The site on this SUKH superfamily protein poses a problem of fit. Nonpolar side chains from its helices and strands form a greasy surface bordered by charged and hydroxyl groups, and a binder has to cover the first without stranding the second away from water or a partner.

The target sequence is: MDIILPGPKPPIRSVRQSGSSPGFEPGSNVVVLAAEASHHATDALVELTPIPSDLTTMYWVIDEISLPDVENGYFIHPASLVADRFREYGTVRIEGEEPALVFASDGGGHLFALAGSGRIWRSTTASWFDQFDLAAATLREFFEGLSRQIGGQL

The starting design, a 78-residue helical minibinder, is: MSIEERLAELQERARRTSDPEEKKRYYLEAGDLFFEAIRRGEFDLQLILFYVIFLLGPRDDPEIERRKEEVREELARR

Backbone model:
């Protein structure tokens, strides 16, 4: 979010990526940095349902991430959306796994869920109720993969 | 080499090594780079992703945890 106000410079609240895919407007990939409002949303989510500490750590720094130009698109949802989706659908059920909270999606409509075990699972369809496959052993590995995909496009 | 390129190299080296002391050294070096980039206002999307990866790293080393906190405080000032 790029807002220019009279007086002192506002704090930086969003970060854009230069060098987006050909044919797209520069800066379409964006990270929105956490701020007071997003921290309140994270607190509300934590009160609504326990979440893995890795997710809390992530939300301390970022509000949301939107990368429509990376592969088919990757989207890390803000805590408010995660809470809304939890109120509507709860956690997803994955055989042999702790309940998993949906926190991200891709451009194909696949959902990413973070289980209480720390593992990241990816839906095979756009449905919350179909099979999920293991995508990463940890949230850190998930982001390492995403970072490599972005580095490869630069 | 840009800060982003240096961080990408450190991340890859830390991922590949099984030596805890080498991993720790790479994390502390990465922390210094994050601090410098944030202090200068020189950060982009890739840097923030590396920083999230850094925060999600080892949690059982007091020196790394202190460095994470220092970087968090510097980012908050921006």
């Amino acid at each position: 979010m790029d807002i220019i106000l009279p007086g002192p410079k506002p704090p930086i609240r969003s970060v854009r990526q230069s060098g987006s895919s050909p044919g797209f407007e520069p800066g379409s990939n964006v990270v929105v940095l956490a701020a007071e409002a997003s921290h309140h949303a994270t607190d509300a989510l934590v009160e609504l349902t326990p979440i893995p500490s890795d997710l809390t750590t992530m939300y301390w720094v970022i509000d949301e991430i939107s990368l429509p130009d990376v592969e088919n698109g990757y989207f890390i949802h803000p805590a408010s959306l995660v809470a809304d989706r939890f109120r509507e659908y709860g956690t997803v059920r994955i055989e042999g796994e702790e309940p998993a909270l949906v926190f991200a999606s891709d451009g194909g409509g696949h959902l990413f869920a973070l289980a209480g075990s720390g593992r990241i699972w990816r839906s095979t369809t756009a449905s919350w109720f179909d099979q999920f496959d293991l995508a990463a052993a940890t949230l850190r590995e998930f982001f390492e993969g995403l970072s490599r995909q972005i580095g490869g496009q630069l | 080499m840009s800060i982003e390129e240096r961080l990408a190299e450190l991340q890859e080296r830390a991922r590949r090594t099984s030596d805890p002391e080498e991993k720790k050294r790479y994390y502390l070096e990465a922390g210094d780079l994050f601090f410098e980039a944030i202090r200068r206002g020189e950060f982009d999307l890739q840097l923030i992703l590396f920083y999230v990866i850094f925060l999600l790293g080892p949690r059982d080393d007091p020196e790394i945890e202190r460095r994470k906190e220092e970087v968090r405080e510097e980012l908050a000032r921006r």

All structures and binding outcomes here are computational estimates, and none has been measured. At the start, binder helix 3 supplies most of the interface. Each variant makes substitutions in the best binder so far, called the working design.

Binder L45, on helix 3, rests against target N29, V30, V31, L67 and I150, while binder L56 meets target D54, T57, L139 and R140. Q11 on helix 1 only grazes the target. How does Q11F+L45A+L56I stack up against the starting design on predicted binding?

Far behind it, so the start is retained. I56 keeps the same partners and F11 has no lasting ones, but A45 reaches only target V31. The binder shifts, and its Q46 loses a hydrogen bond to target S147. Stripping nonpolar bulk from position 45 is the likeliest cause, though it is not tested alone.

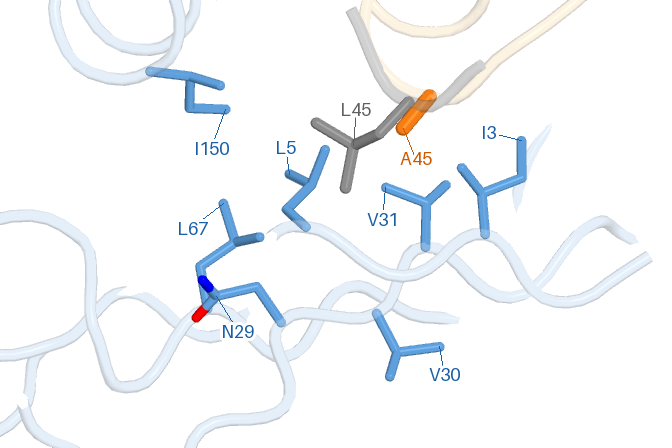
L45A beside target N29, V31, L67 and I150, with the old side chain gray, the new one orange and target residues blue. Only one of the repeated predictions is pictured each time, with dashes for its possible hydrogen bonds; the description keeps to bonds found in a majority of the models.

Along helix 3, I48 touches target L33, I53 lies against target R140, F143 and E144, and L56 sits by target D54 and L139. Where does I48A+I53V+L56F stand relative to the working design in modelled binding?

Behind it, and it is dropped. A48 trades target L33 for V31, V53 loses target R140, and F56 reaches target M58 and F143 as the binder moves. Shrinking two side chains while enlarging another may make the helix sit unevenly.

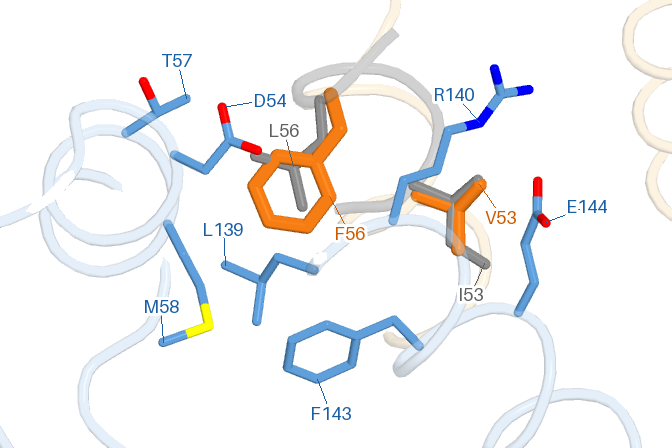
L56F and I53V near target D54, M58, R140 and F143.

On helix 4, L75 just brushes target V61, and A76 has no lasting contact. Is predicted binding better after L75F+A76R, or not?

Better, yes, and both substitutions are carried forward. F75 lies against target L33 and V61, R76 lies against target W60, and binder I48 and V52 gain nonpolar contacts too. The larger side chains probably extend the covered surface, since phenylalanine suits aliphatic neighbors and arginine can rest along a tryptophan ring. Their separate contributions are unknown.

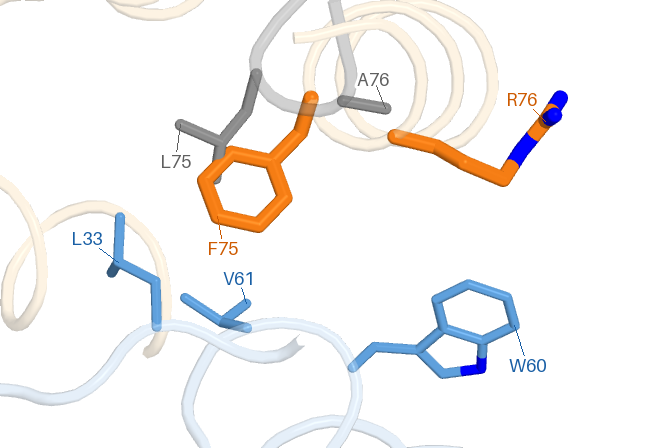
L75F and A76R with target L33, W60 and V61.

L49 in helix 3 nestles against target F143, L146 and S147. The binder's terminal R78 touches target L33 and hydrogen-bonds to the backbone of target A34. How does L49P+R78K compare with the working design on expected binding?

Far behind it, and it is discarded. No reliable bound arrangement emerges, so new contacts cannot be read. Proline is the natural suspect, because it lacks the backbone NH that a helix uses for hydrogen bonding, although losing R78 may also matter.

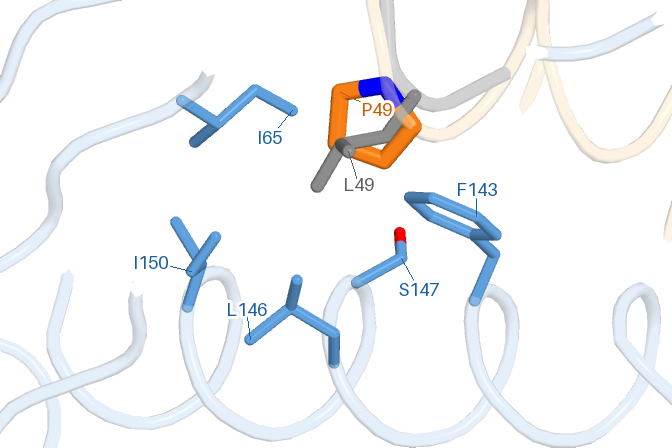
L49P laid onto the earlier design's pose, near target F143, L146, S147 and I150.

Binder F43, in a loop, now has no steady partner, while Y51 on helix 3 touches target V61. Where does F43H+Y51L stand in predicted binding?

Level with the working design, which stays. H43 grazes target I12, L51 still meets target V61, and binder L55 picks up target W60. Leucine seems able to supply the nonpolar contact that the tyrosine ring makes.

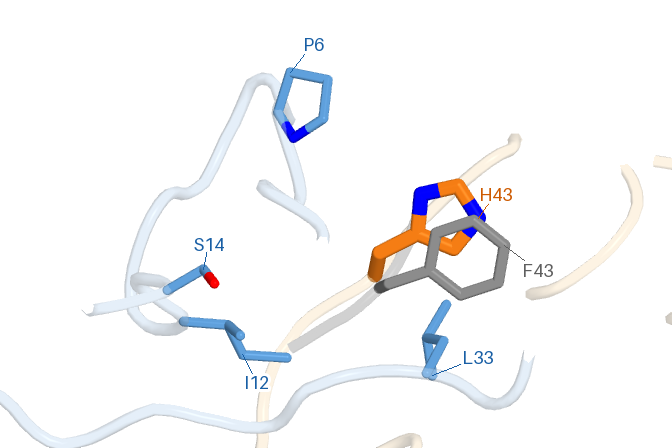
F43H near target P6, I12, S14 and L33.

Binder I53 contacts target R140, F143 and E144, with a backbone hydrogen bond to that arginine, and binder L56 fits among target D54, T57, L139 and R140. Is computed binding better after I53V+L56F, or not?

No, it is far worse, and the pair is rejected. F56 keeps the leucine's neighbors, but V53 loses target R140, and binder V52 comes away from target M58 and V61. The pair is therefore harmful even without I48A. A shorter side chain at 53, a bulkier one at 56, or both may unseat this end of the helix.

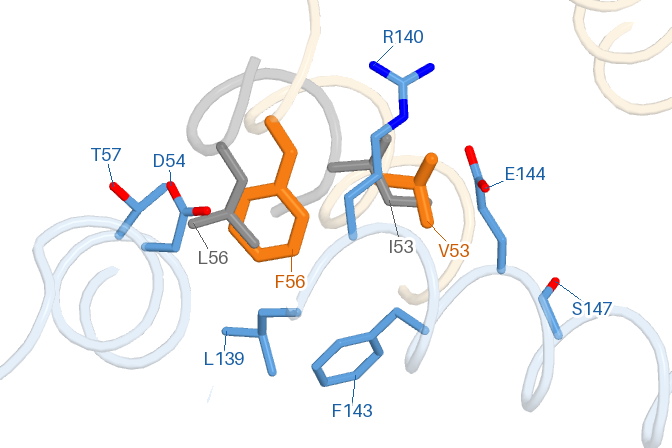
L56F and I53V among target D54, T57, L139, R140 and E144.

Binder I48 covers target V31 and L33, and binder L56 lies by target T57 and L139. R59, in the loop after helix 3, hydrogen-bonds to target S53 and forms a salt bridge with target D54. How does I48W+L56Y+R59Q stack up on predicted binding?

Far behind the working design, which is kept. The variant cannot be placed on the target with confidence. Two large rings may overfill spaces suited to aliphatic side chains, and neutral glutamine cannot form the salt bridge, but the blame cannot be divided.

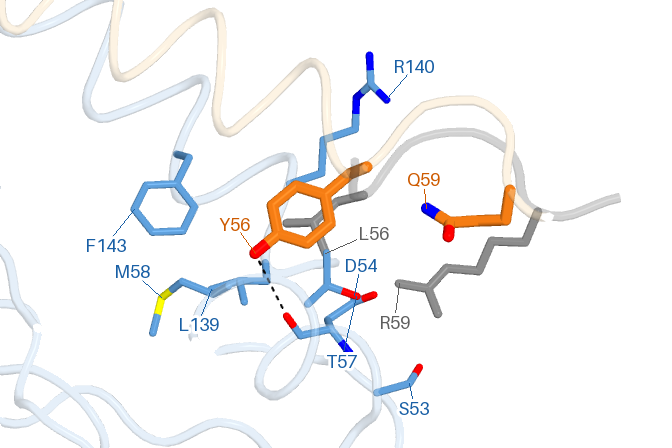
L56Y and R59Q with target S53, D54, T57 and R140.

E4 on helix 1 skims target L154, binder loop residue D44 has no regular contact, and binder R59 pairs with target S53 and D54. Where does E4K+D44E+R59K stand in modelled binding?

About level with the working design, so it is not adopted. Neither K4 nor E44 engages the target. K59 loses the hydrogen bond to target S53 but preserves the salt bridge, suggesting that positive charge matters more here than arginine's particular shape.

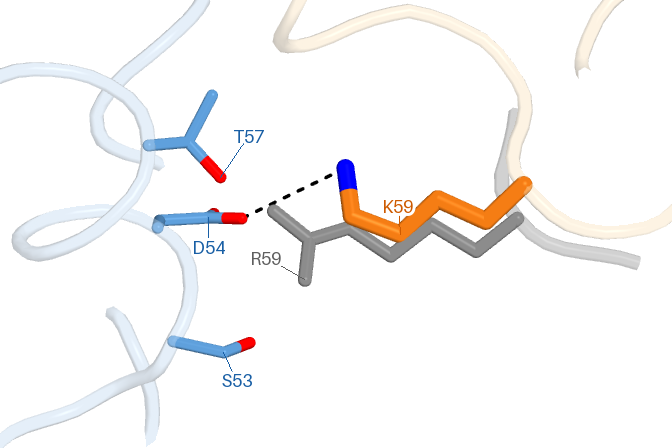
R59K beside target S53, D54 and T57.

Y27 on helix 2 lightly touches target R140, and binder L49 sits against target F143, L146 and S147. Is binding expected to improve after Y27F+L49Y, or not?

No. It is predicted to be far worse, and neither substitution is kept. F27 meets target M1, and Y49 contacts target V31, F143 and I150. Binder Q46 loses a hydrogen bond to target S147, and binder V52 leaves target M58. Tyrosine is plausibly too long and too polar at its tip for the leucine's place, though Y27F may contribute.

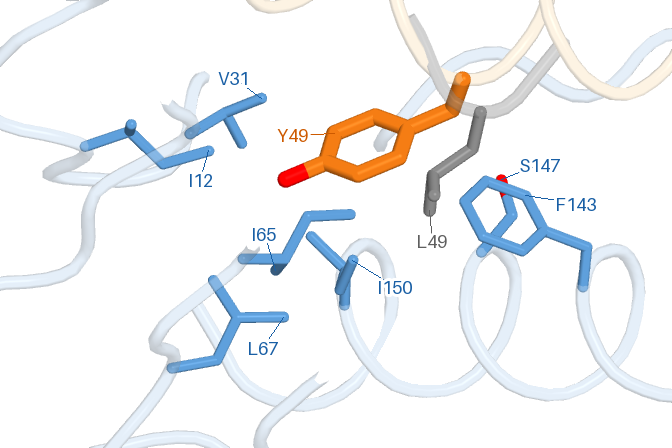
L49Y among target V31, F143, S147 and I150.

Binder Y51 leans on target V61, and R72 on helix 4 leans on target W60. How does Y51L+R72L measure up on predicted binding?

Ahead of the working design, which it replaces. Each leucine keeps its predecessor's partner, and binder V52 loses target M58, so the contacts do not explain the gain. Leucine is a reasonable match for these nonpolar neighbors. The earlier level result with Y51L hints at a role for R72L, but that variant also carries F43H.

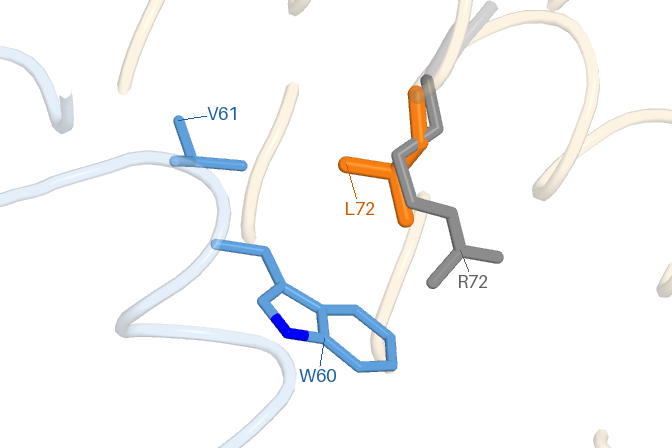
R72L next to target W60 and V61.

Binder F43 has no steady contact, I48 covers target V31 and L33, and binder I53 meets target R140, F143 and E144. Where does F43R+I48Y+I53F stand in computed binding?

Far behind the working design, and it is set aside. R43 hydrogen-bonds to the backbone of target S14 and Y48 touches target V15 and L33, but F53 loses target F143 and the backbone hydrogen bond to target R140. The binder shifts, and its Q46 and L49 lose contacts with target S147. The rings probably pry helix 3 out of position.

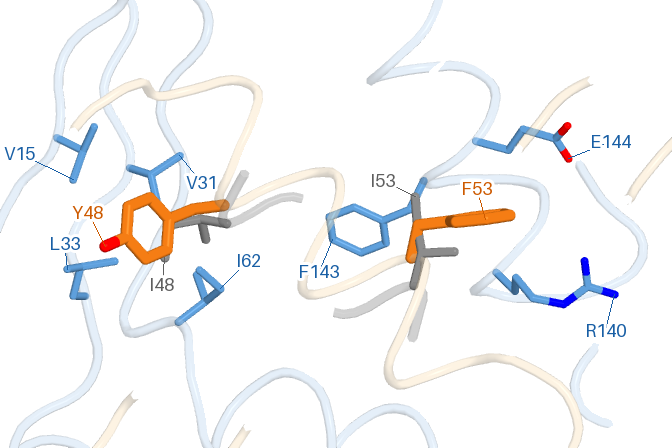
I53F and I48Y with target V15, L33, R140, F143 and E144.

F34 on helix 2 makes no lasting contact, binder L45 touches target V31, L67 and I150, and binder L72 touches target W60. Is predicted binding better after F34H+L45I+L72R, or not?

Better, yes, and this becomes the working design. H34 stays out of contact. I45 gives up target I150 but adds target I12 and N29, while the restored R72 lies on target W60 and makes a backbone hydrogen bond to it. Binder V52 regains target M58. Isoleucine's branching may suit the strand surface, though no substitution is isolated, and leucine at 72 is evidently dispensable.

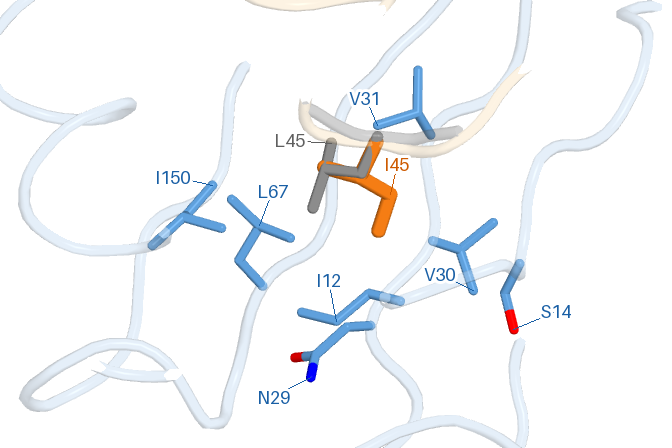
L45I among target I12, N29, V31, L67 and I150.

R13 on helix 1 has no regular partner, binder D44 skims target I12 and V15, and F50 on helix 3 brushes target S147. How does R13K+D44P+F50L stack up on modelled binding?

Roughly level, leaving the working design in place. K13 stays free, and P44 and L50 make only glancing contacts. Binder I45 gains a backbone hydrogen bond to target Q17 without an evident benefit. These positions probably lie too near the margin to matter much.

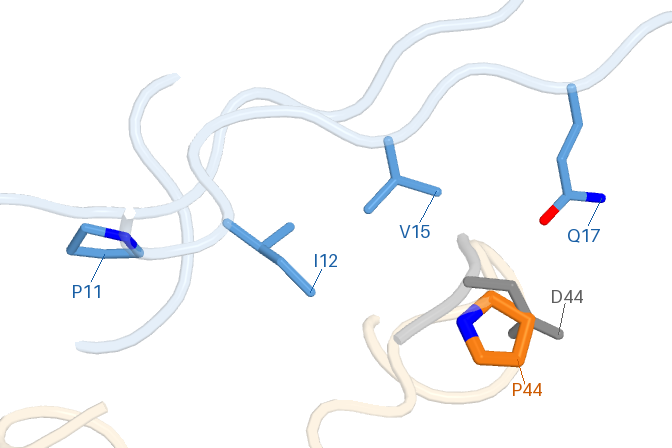
D44P near target I12, V15 and Q17.

Binder L49 now touches target F143, L146, S147 and I150, while binder R13 remains out of contact. Where does R13K+L49I stand in predicted binding?

Level with the working design, which is retained. K13 finds no partner. I49 keeps target F143 and S147, and binder Q46 takes up contact with target I150. A nonpolar side chain of the same size appears tolerable here, in contrast to the proline and tyrosine in earlier variants.

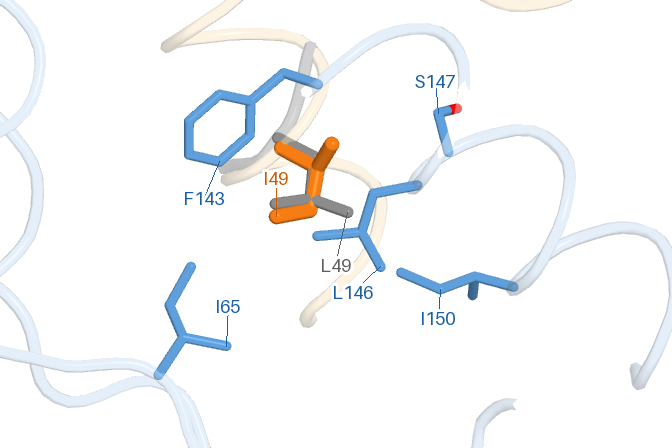
L49I beside target F143, L146, S147 and I150.

Binder F50 only grazes target S147, and K68 on helix 4 has no steady contact. Is computed binding better after F50L+K68Q, or not?

Not better, but essentially unchanged, so the working design stays. L50 grazes the same serine and Q68 remains free. The ring at 50 seems to add little, even though it adjoins a central interface residue.

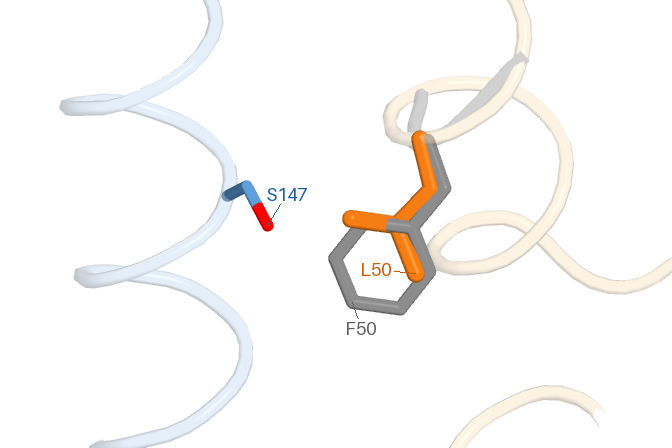
F50L near target S147.

Binder L49 lies against target F143, L146, S147 and I150. G57, just past helix 3, brushes target R140, and binder R76 touches target H39 and W60. How does L49Q+G57D+R76Y compare on expected binding?

Far behind the working design, and it is rejected. Q49 loses target I150, and Y76 keeps only target W60. D57 forms a salt bridge with target R140, but the binder shifts, breaking the bridge from its R59 to target D54 and a hydrogen bond from its Q46 to target S147. Burying a polar amide at 49 is probably costly, and replacing glycine may strain the loop.

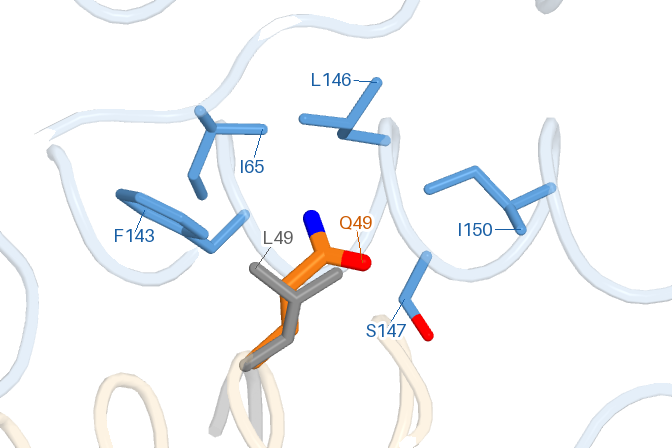
L49Q among target I65, F143, L146, S147 and I150.

Binder R13 has no lasting contact, and binder D44 lightly touches target I12 and V15. Where does R13K+D44P stand in predicted binding?

Level with the working design, which is kept. Neither new residue holds a steady contact. Proline is presumably harmless here because it sits in a loop ahead of helix 3, where it interrupts no helical hydrogen bond.

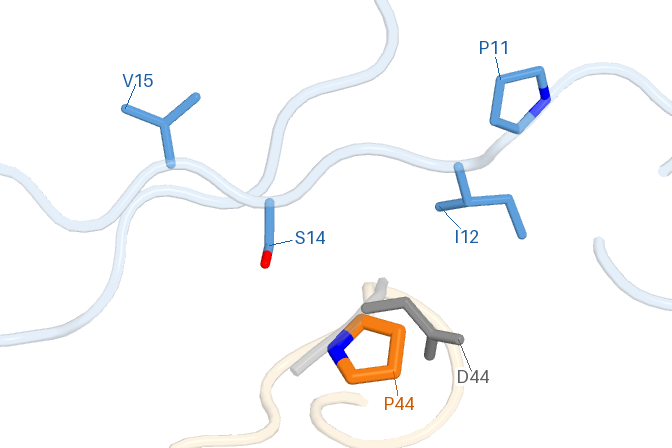
D44P beside target P11, I12, S14 and V15.

The best design overall carries F34H+L45I+Y51L+L75F+A76R. Its interface is modelled with confidence, and it is predicted to bind far better than the start.

Its sequence is: MSIEERLAELQERARRTSDPEEKKRYYLEAGDLHFEAIRRGEFDIQLILFLVIFLLGPRDDPEIERRKEEVREEFRRR

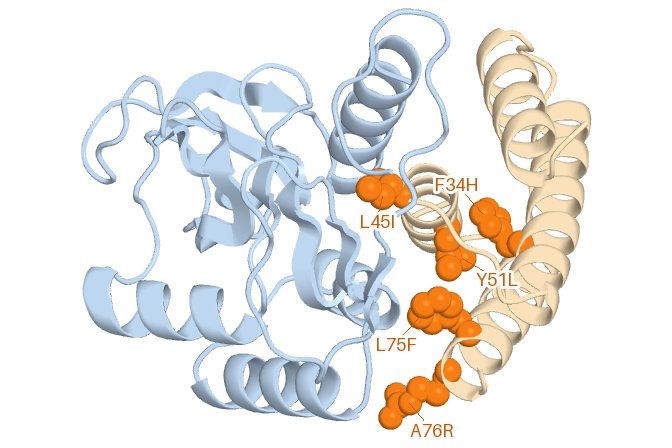
The final complex, with the target pale blue, the binder pale orange and side chains that differ from the start as orange spheres.

For this target, the predictions favor a central helix faced with medium-sized aliphatic side chains. Binder I45 and I48 cover the target strands around V31, L33 and L67. Leucine or isoleucine at 49, together with binder V52 and I53, surrounds target F143, while binder L51 meets target V61 and binder L56 fills the space by target T57 and L139. Polar contacts flank this face, with binder Q46 hydrogen-bonding to target S147 and a positive residue at 59 pairing with target D54. Larger side chains are favored on helix 4, where F75 covers target L33 and V61, and binder R72 and R76 lie against target W60.

Binder positions 13, 44, 50 and 68 tolerate the substitutions tried. The predictions disfavor variants that cut position 45 to alanine, put proline or glutamine at 49, or place aromatic rings at 48, 49, 53 or 56. Because those substitutions all come in combinations, the shared pattern is firmer than any single verdict: keep the contact face of helix 3 nonpolar and closely matched in size, and extend the interface from its neighboring helix.